Sequence edits at the interface of a minibinder and a DUF4440 protein

The starting design is a helical minibinder of 79 residues that rests its loops and helices against a DUF4440 domain-containing protein from Bacteroidota. All structures and changes in binding described here are computed, not measured.

Target sequence: MNKRILTSLSLVFAFNSIFAQTNEEKYAKDVKSIDAIINAYYDVVSGSSSEPWEFERDKYIHSENAVITRLDENGKAESRTLEAEYIPIGLSPKENFYEKELKRIVSKYGNIAQVWSAFEIRTDPETESNIRGLNSVQLHFENGRWWIDSWTCEMESEKSSVVTEFLSN

Starting binder sequence: GLEELMEKIIKGEFKSLEEFVDEIVEGMKENPNFSKKFLKKLKENGIGFSPKFVGLLREKYPEELEPLFEMIEKEAAEE

A model of the two together, with the target as the first chain:
């Protein structure tokens, strides 16, 4: 390759690097560790009503076919794709919404992991609430990064003391 | 129809985003005023499309939902 061609290609590459940022570049730190990806999970859902949702960040930390399962008070399960969860979120009034993690337990073997993560929902970040839930999160490591494959959530209720039980251990 | 769509939204009964979009598209095919009626019904229930959700839908369903996007923009401009 002659010097003119190499110089031109180098300049174009440097210029494109300055003006382009991929989702991989934006969110690489979120997927480097299990702790980072769970922190990113909670960051995505939390914020004031004036802040936009981080749909691209949320999609990035999940595997393509991620499954979200929620149990109701009677133990009936509903499973959705990640993008189906965006429907109720995307149609909700914009309000201050925060999920504060209360406790995390990580179990990792090789390239797979499970995380127990209890959380509390608040609309005022400084006011405690009694709206709490427990997530069971499944993860794997592939292509140099962690992926969230699924999570299953049960909310605390009159019929379920799951958060109290988890926090006592 | 519109009533069934709203019931599923309120009850959270959609299993996929595609199912949700398919019901909107079917409504728009049957009634040229569907988008306006849909947005009015959402507002009556205290809900509506956030800008980020519109962005996601434009990325995935740009042609299928164009009449809905135009109505959302029109109503935002009237405020």
């Amino acid at each position: 390759m002659n010097k003119r061609i190499l110089t031109s290609l180098s300049l174009v590459f440097a210029f494109n690097s300055i003006f382009a940022q991929t989702n991989e570049e934006k969110y690489a730190k979120d997927v480097k560790s299990i702790d980072a990806i769970i922190n990113a999970y909670y960051d995505v859902v939390s914020g004031s009503s004036s802040e936009p949702w981080e749909f691209e960040r949320d999609k990035y930390i999940h595997s393509e076919n991620a499954v979200i399962t929620r149990l109701d008070e009677n133990g009936k399960a509903e499973s959705r794709t990640l993008e189906a969860e965006y429907i109720p979120i995307g149609l909700s009034p914009k309000e201050n919404f925060y999920e504060k993690e209360l406790k995390r337990i990580v179990s990792k073997y090789g390239n797979i992991a499970q995380v127990w993560s209890a959380f509390e929902i608040r609309t005022d970040p400084e006011t405690e609430s009694n709206i709490r839930g427990l997530n069971s999160v499944q993860l794997h490591f592939e292509n140099g990064r962690w992926w969230i494959d699924s999570w299953t959530c049960e909310m605390e209720s009159e019929k379920s003391s799951v958060v109290t039980e988890f926090l006592s251990n | 129809g519109l009533e069934e769509l709203m019931e599923k939204i309120i009850k959270g009964e959609f299993k996929s985003l595609e199912e949700f979009v398919d019901e909107i598209v079917e409504g728009m095919k049957e009634n040229p005023n569907f988008s306006k009626k849909f947005l009015k019904k959402l507002k009556e229930n205290g809900i509506g499309f956030s800008p980020k959700f519109v962005g996601l839908l434009r990325e995935k369903y740009p042609e299928e939902l164009e009449p809905l996007f135009e109505m959302i923009e029109k109503e935002a401009a009237e405020e």

The binder gathers nonpolar side chains around the target helix carrying Tyr86, Ile87, Gly90 and Leu91, while its Gly48 and Ser50 form backbone hydrogen bonds with the end of that helix. Binder Lys15 and Lys60 make salt bridges to target Glu78 and Glu83, respectively. Each round edits the working design, the best found up to that point.

Round 1 combines Ile9→Met and Leu17→Ala. Binder Ile9 lies against target Leu91, and Leu17 against target Glu83 and Ile87. The result is a large predicted loss, with no reliable bound pose. Alanine may be too short to cover Ile87, although the edits cannot be judged separately.

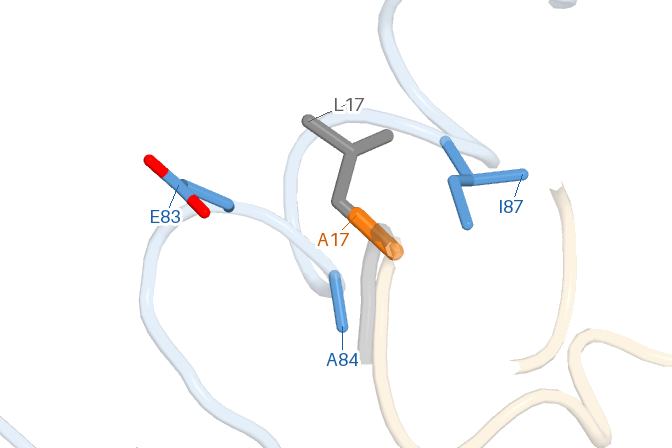
Leu17→Ala, with the old side chain in gray, the new in orange, and target Glu83, Ala84 and Ile87 in blue. Here and below, any dashes link polar atoms that lie close in one sampled model; the text counts only contacts that most of the models share.

Round 2 replaces the same leucine through Leu17→Asn and adds Leu42→Met, where the binder's third helix grazes target Leu91. Predicted binding is much weaker. The binder cannot be placed with confidence, perhaps because a polar amide is a poor partner for target Ile87.

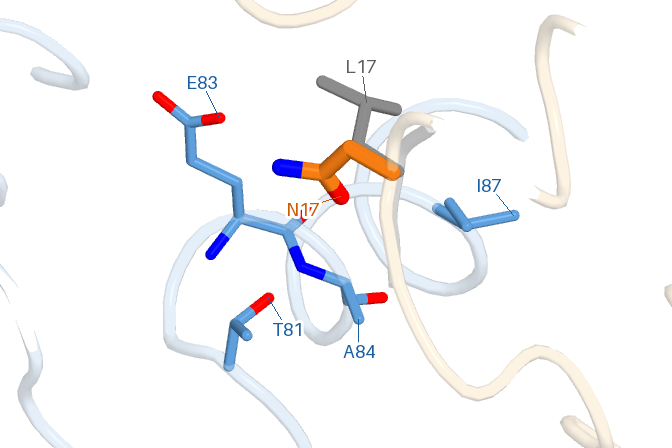
Leu17→Asn, overlaid on the earlier pose, with target Thr81, Glu83, Ala84 and Ile87.

Round 3 makes Ile47→Phe and Phe53→Asp. Binder Ile47 touches target Leu91 from a loop, while Phe53, in the fourth helix, spans target Tyr86, Ile87, Gly90 and Leu91. Predicted affinity decreases sharply, and no dependable pose emerges. Burying a carboxylate on this nonpolar surface is a likely cost.

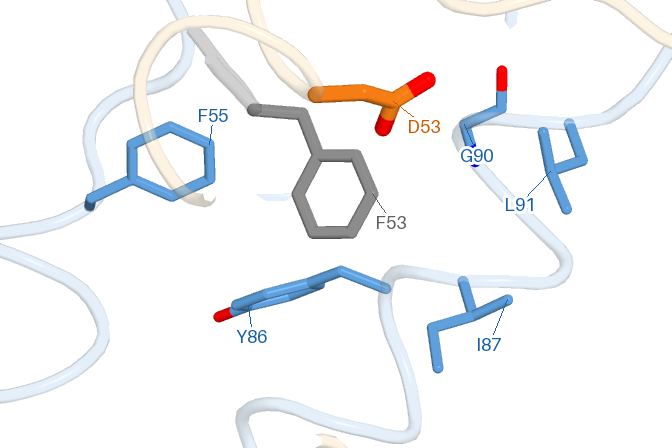
Phe53→Asp among target Phe55, Tyr86, Ile87, Gly90 and Leu91.

Round 4 pairs Phe14→Pro with Glu59→Asp. Binder Phe14, in a loop, touches target Ile87 and makes a backbone hydrogen bond to Arg80; binder Glu59 sits near the like-charged target Glu56. Predicted binding is reduced. Pro14 only brushes the former partners, and Asp59 has no steady contact. Losing the packing and hydrogen bond plausibly outweighs any relief from repulsion.

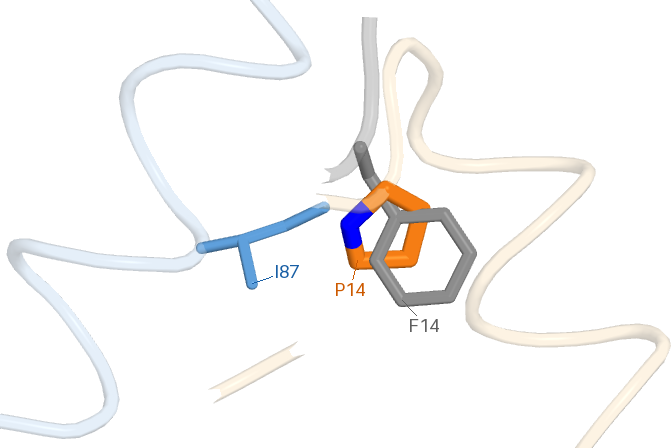
Phe14→Pro beside target Ile87.

Round 5 tries Ile9→Met, beside target Leu91, with Lys60→Arg, where the lysine both leans on and pairs with target Glu83. A predicted loss follows, so the starting design remains the working design. Met9 still touches Leu91, and Arg60 keeps the salt bridge but approaches the positive target Lys59. Binder Gly48 also loses its hydrogen bond to Leu91. Either disturbance could contribute.

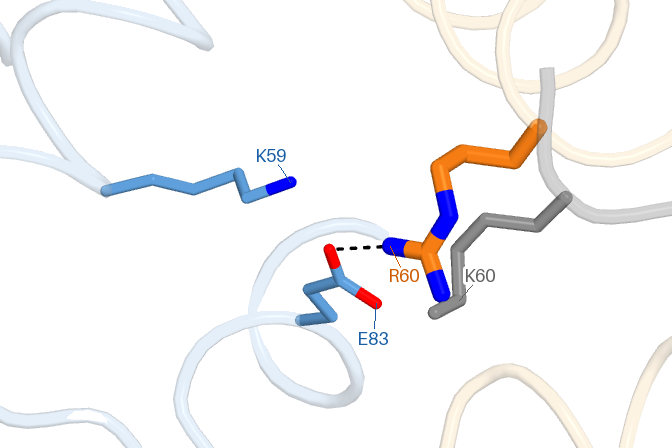
Lys60→Arg with target Lys59 and Glu83.

Round 6 introduces Phe20→Val and Phe53→His, replacing rings that both cover target Ile87 and Leu91. Predicted binding is greatly reduced, and the pose becomes uncertain. A smaller side chain and a more polar ring probably cover this hydrophobic patch poorly.

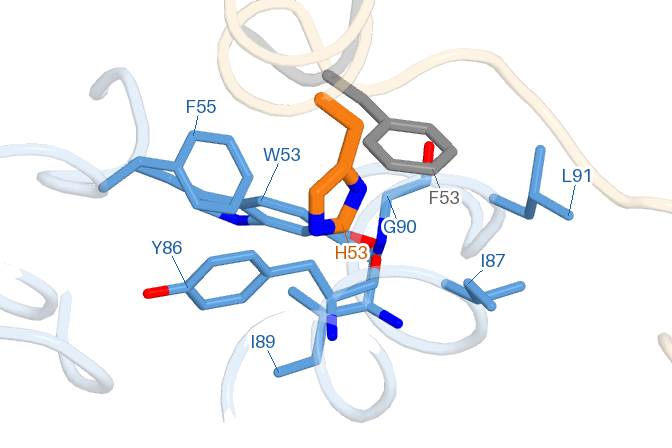
Phe53→His, overlaid on the earlier pose, with target residues including Tyr86, Ile87, Gly90 and Leu91.

Round 7 combines Phe14→Asn, at the contact with target Arg80 and Ile87, and Leu56→Tyr, where the fourth helix meets target Tyr86. Predicted binding is improved, and both edits enter the working design. Asn14 retains Ile87 but loses the backbone hydrogen bond. Tyr56 lies against target Phe55, Glu83 and Tyr86 and hydrogen-bonds to Glu83, while binder Phe53 now reaches Phe55 too. A ring bearing a hydroxyl seems suited to this aromatic and acidic surface, though its effect is not isolated.

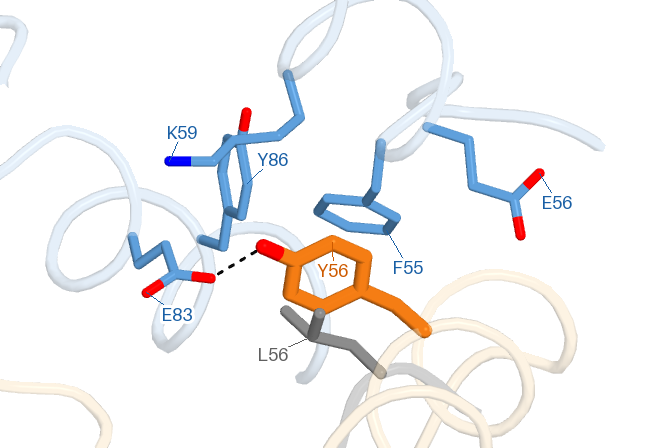
Leu56→Tyr with target Phe55, Glu56, Lys59, Glu83 and Tyr86.

Round 8 makes Ser50→Asn and Lys52→Glu. Binder Ser50 bonds to the backbone of target Gly90, and Lys52 by now touches target Glu51 and Phe55. The predicted gain is large, and both edits are kept. Asn50 preserves the backbone pairing and also hydrogen-bonds to the main chain of target Ile89, Gly90 and Ser92. Glu52 rests on target Pro52 and Phe55. Target Glu56 gains contact with binder Tyr56 and is no longer close to binder Glu59. The amide may secure the exposed backbone at the helix end, but either edit could drive the gain.

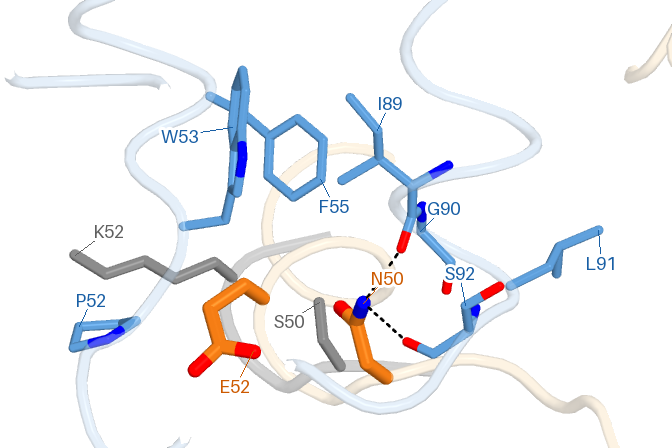
Ser50→Asn and Lys52→Glu with target residues including Pro52, Phe55, Ile89, Gly90 and Ser92.

Round 9 applies Ile47→Leu, at a now marginal contact with target Leu91, and Lys60→Arg, at the salt bridge to target Glu83. Predicted affinity increases, and the pair is carried forward. Leu47 settles against target Leu91 and Ser92, while Arg60 bridges target Glu56 and Glu83. The same arginine lay near target Lys59 in round 5, which suggests that its value depends on its surroundings or on the accompanying edit.

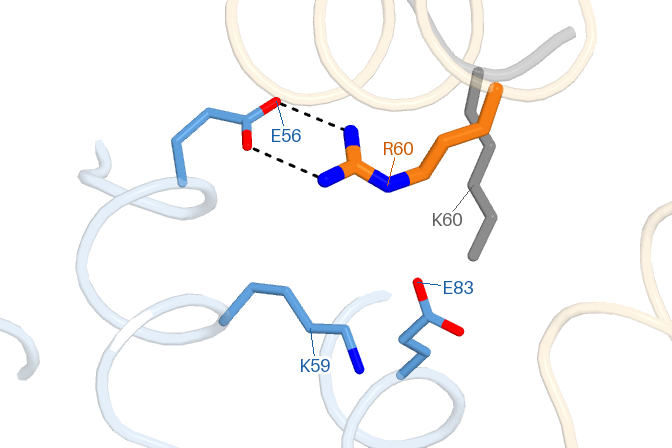
Lys60→Arg with target Glu56, Lys59 and Glu83.

Round 10 joins Glu13→Arg, at a loop residue skimming target Arg80, to Leu17→Lys, over target Glu83 and Ile87. Predicted binding is far weaker. Arg13 pairs with target Glu78, but Lys17 loses Ile87 and the binder shifts, breaking its contacts from Ile9, Lys15 and Phe53 to target Leu91, Thr81 and Tyr86, respectively. A peripheral salt bridge apparently cannot make up for disrupted central packing.

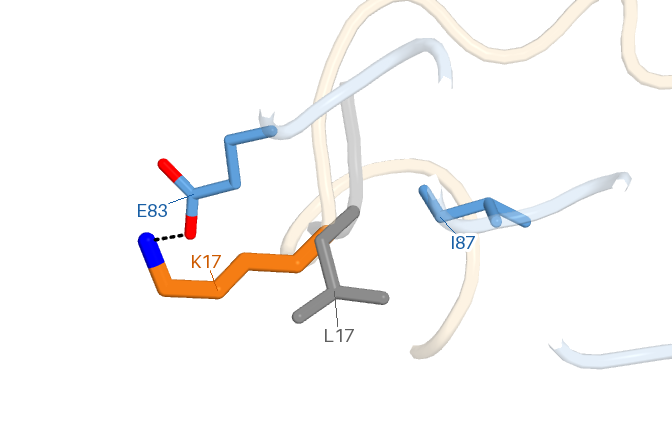
Leu17→Lys with target Glu83 and Ile87, the old binder overlaid on the new pose.

Round 11 makes Leu42→Arg and Phe53→Tyr. Binder Leu42 now rests on target Leu91, and Phe53 covers the patch around target Phe55, Ile87 and Leu91. There is a large predicted loss, with no trustworthy pose. The patch may tolerate a charge or an added hydroxyl poorly; which matters more is unresolved.

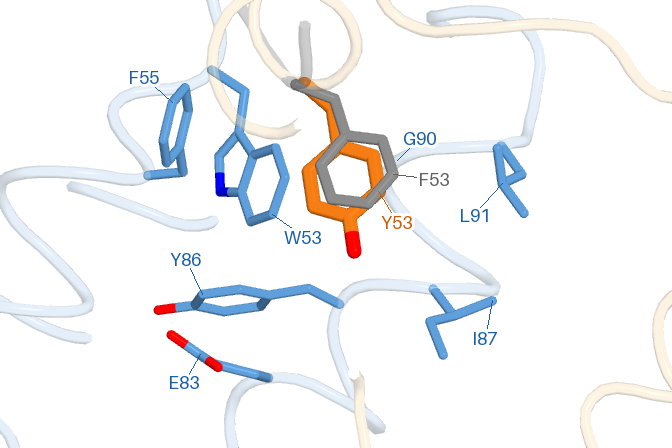
Phe53→Tyr with target residues including Phe55, Tyr86, Ile87, Gly90 and Leu91.

Round 12 tries Glu52→Gln and Arg60→Tyr. Binder Glu52 touches target Pro52, Trp53 and Phe55, and Arg60 pairs with target Glu56 and Glu83. Predicted affinity decreases. Gln52 loses Trp53, and Tyr60 offers only a hydrogen bond to Glu56, probably a poor substitute for a positive charge between acidic groups.

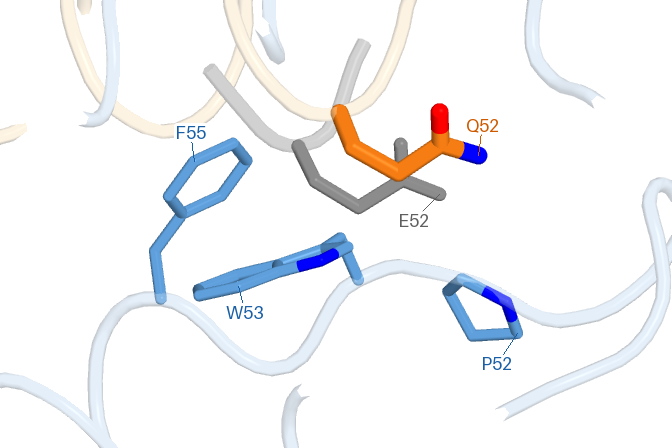
Glu52→Gln with target Pro52, Trp53 and Phe55.

Round 13 combines Leu47→Met, against target Leu91 and Ser92, with Tyr56→Arg, where the ring meets target Phe55, Glu56, Lys59, Glu83 and Tyr86. Predicted binding is weaker. Met47 scarcely reaches Leu91, and Arg56 pairs with target Glu56 but lies near Lys59. Binder Phe53 loses target Phe55 and Tyr86, while binder Glu52 exchanges Phe55 for polar bonds to target Trp53 and Lys94. The new bonds seem not to repay the lost packing.

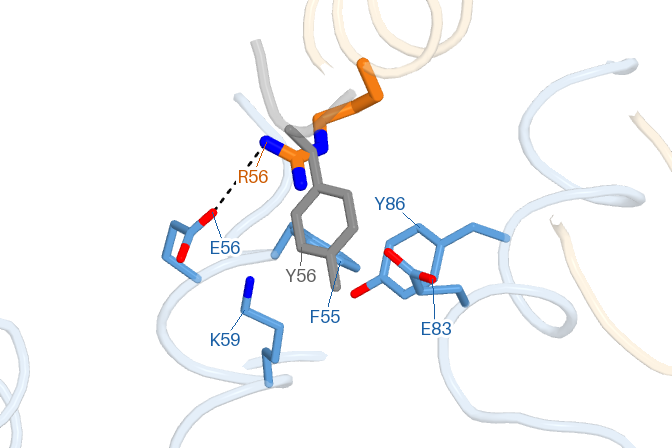
Tyr56→Arg with target Phe55, Glu56, Lys59, Glu83 and Tyr86.

Round 14 makes Lys15→Arg and Phe20→Leu. Binder Lys15 pairs with target Glu78 and the backbone of Thr81, and Phe20 covers target Ile87 and Leu91. Predicted binding is essentially unchanged, and neither edit is adopted. Arg15 makes only glancing contacts, Leu20 retains just Ile87, and binder Phe53 loses Ile87. The contacts do not explain why this costs so little.

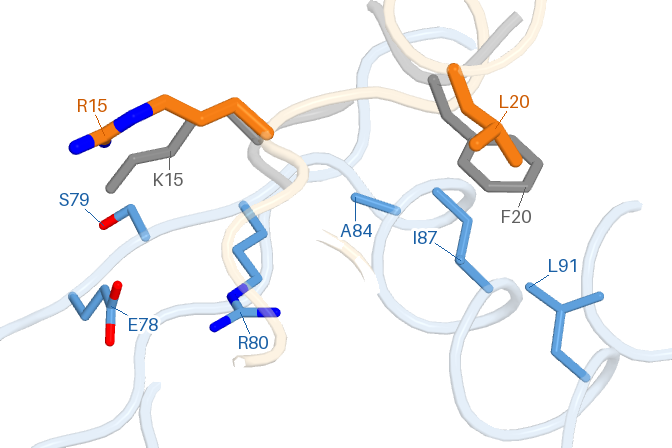
Lys15→Arg and Phe20→Leu with target residues including Glu78, Arg80, Ile87 and Leu91.

Round 15 introduces Tyr56→Val and Arg60→Lys, at positions that both engage target Glu56 and Glu83. The outcome is a predicted loss. Val56 touches only target Phe55, Lys60 pairs only with Glu83, and binder Glu59 again approaches target Glu56. The shorter side chains probably cannot span this surface.

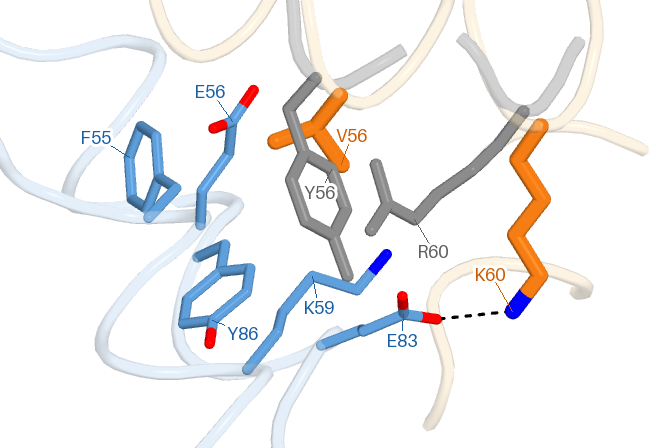
Tyr56→Val and Arg60→Lys with target Phe55, Glu56, Lys59, Glu83 and Tyr86.

The best design overall is that of round 9, with predicted binding much stronger than at the start. It carries Phe14→Asn, Ile47→Leu, Ser50→Asn, Lys52→Glu, Leu56→Tyr and Lys60→Arg.

Final binder sequence: GLEELMEKIIKGENKSLEEFVDEIVEGMKENPNFSKKFLKKLKENGLGFNPEFVGYLRERYPEELEPLFEMIEKEAAEE

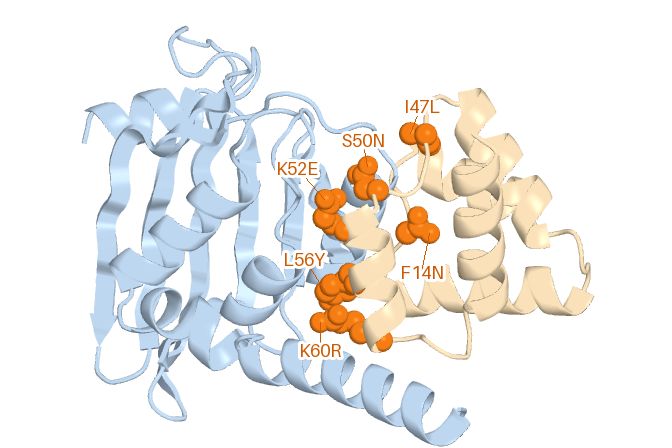
The final complex, with the target in pale blue, the binder in pale orange and side chains that differ from the start as orange spheres.

Although paired edits leave individual contributions uncertain, the predictions favor nonpolar cover for target Ile87 and Leu91, centered on binder Phe53 and Leu17 and supported by Ile9, Phe20, Leu42 and Leu47. Around that core, they favor binder Asn50 against the backbone of target Gly90, Glu52 beside target Pro52, Tyr56 against target Phe55, Glu83 and Tyr86, and, in that setting, Arg60 between target Glu56 and Glu83. They disfavor small, polar or charged replacements in the core, especially at binder positions 17 and 53, and variants that give up the ring at position 56 or the positive charge at position 60.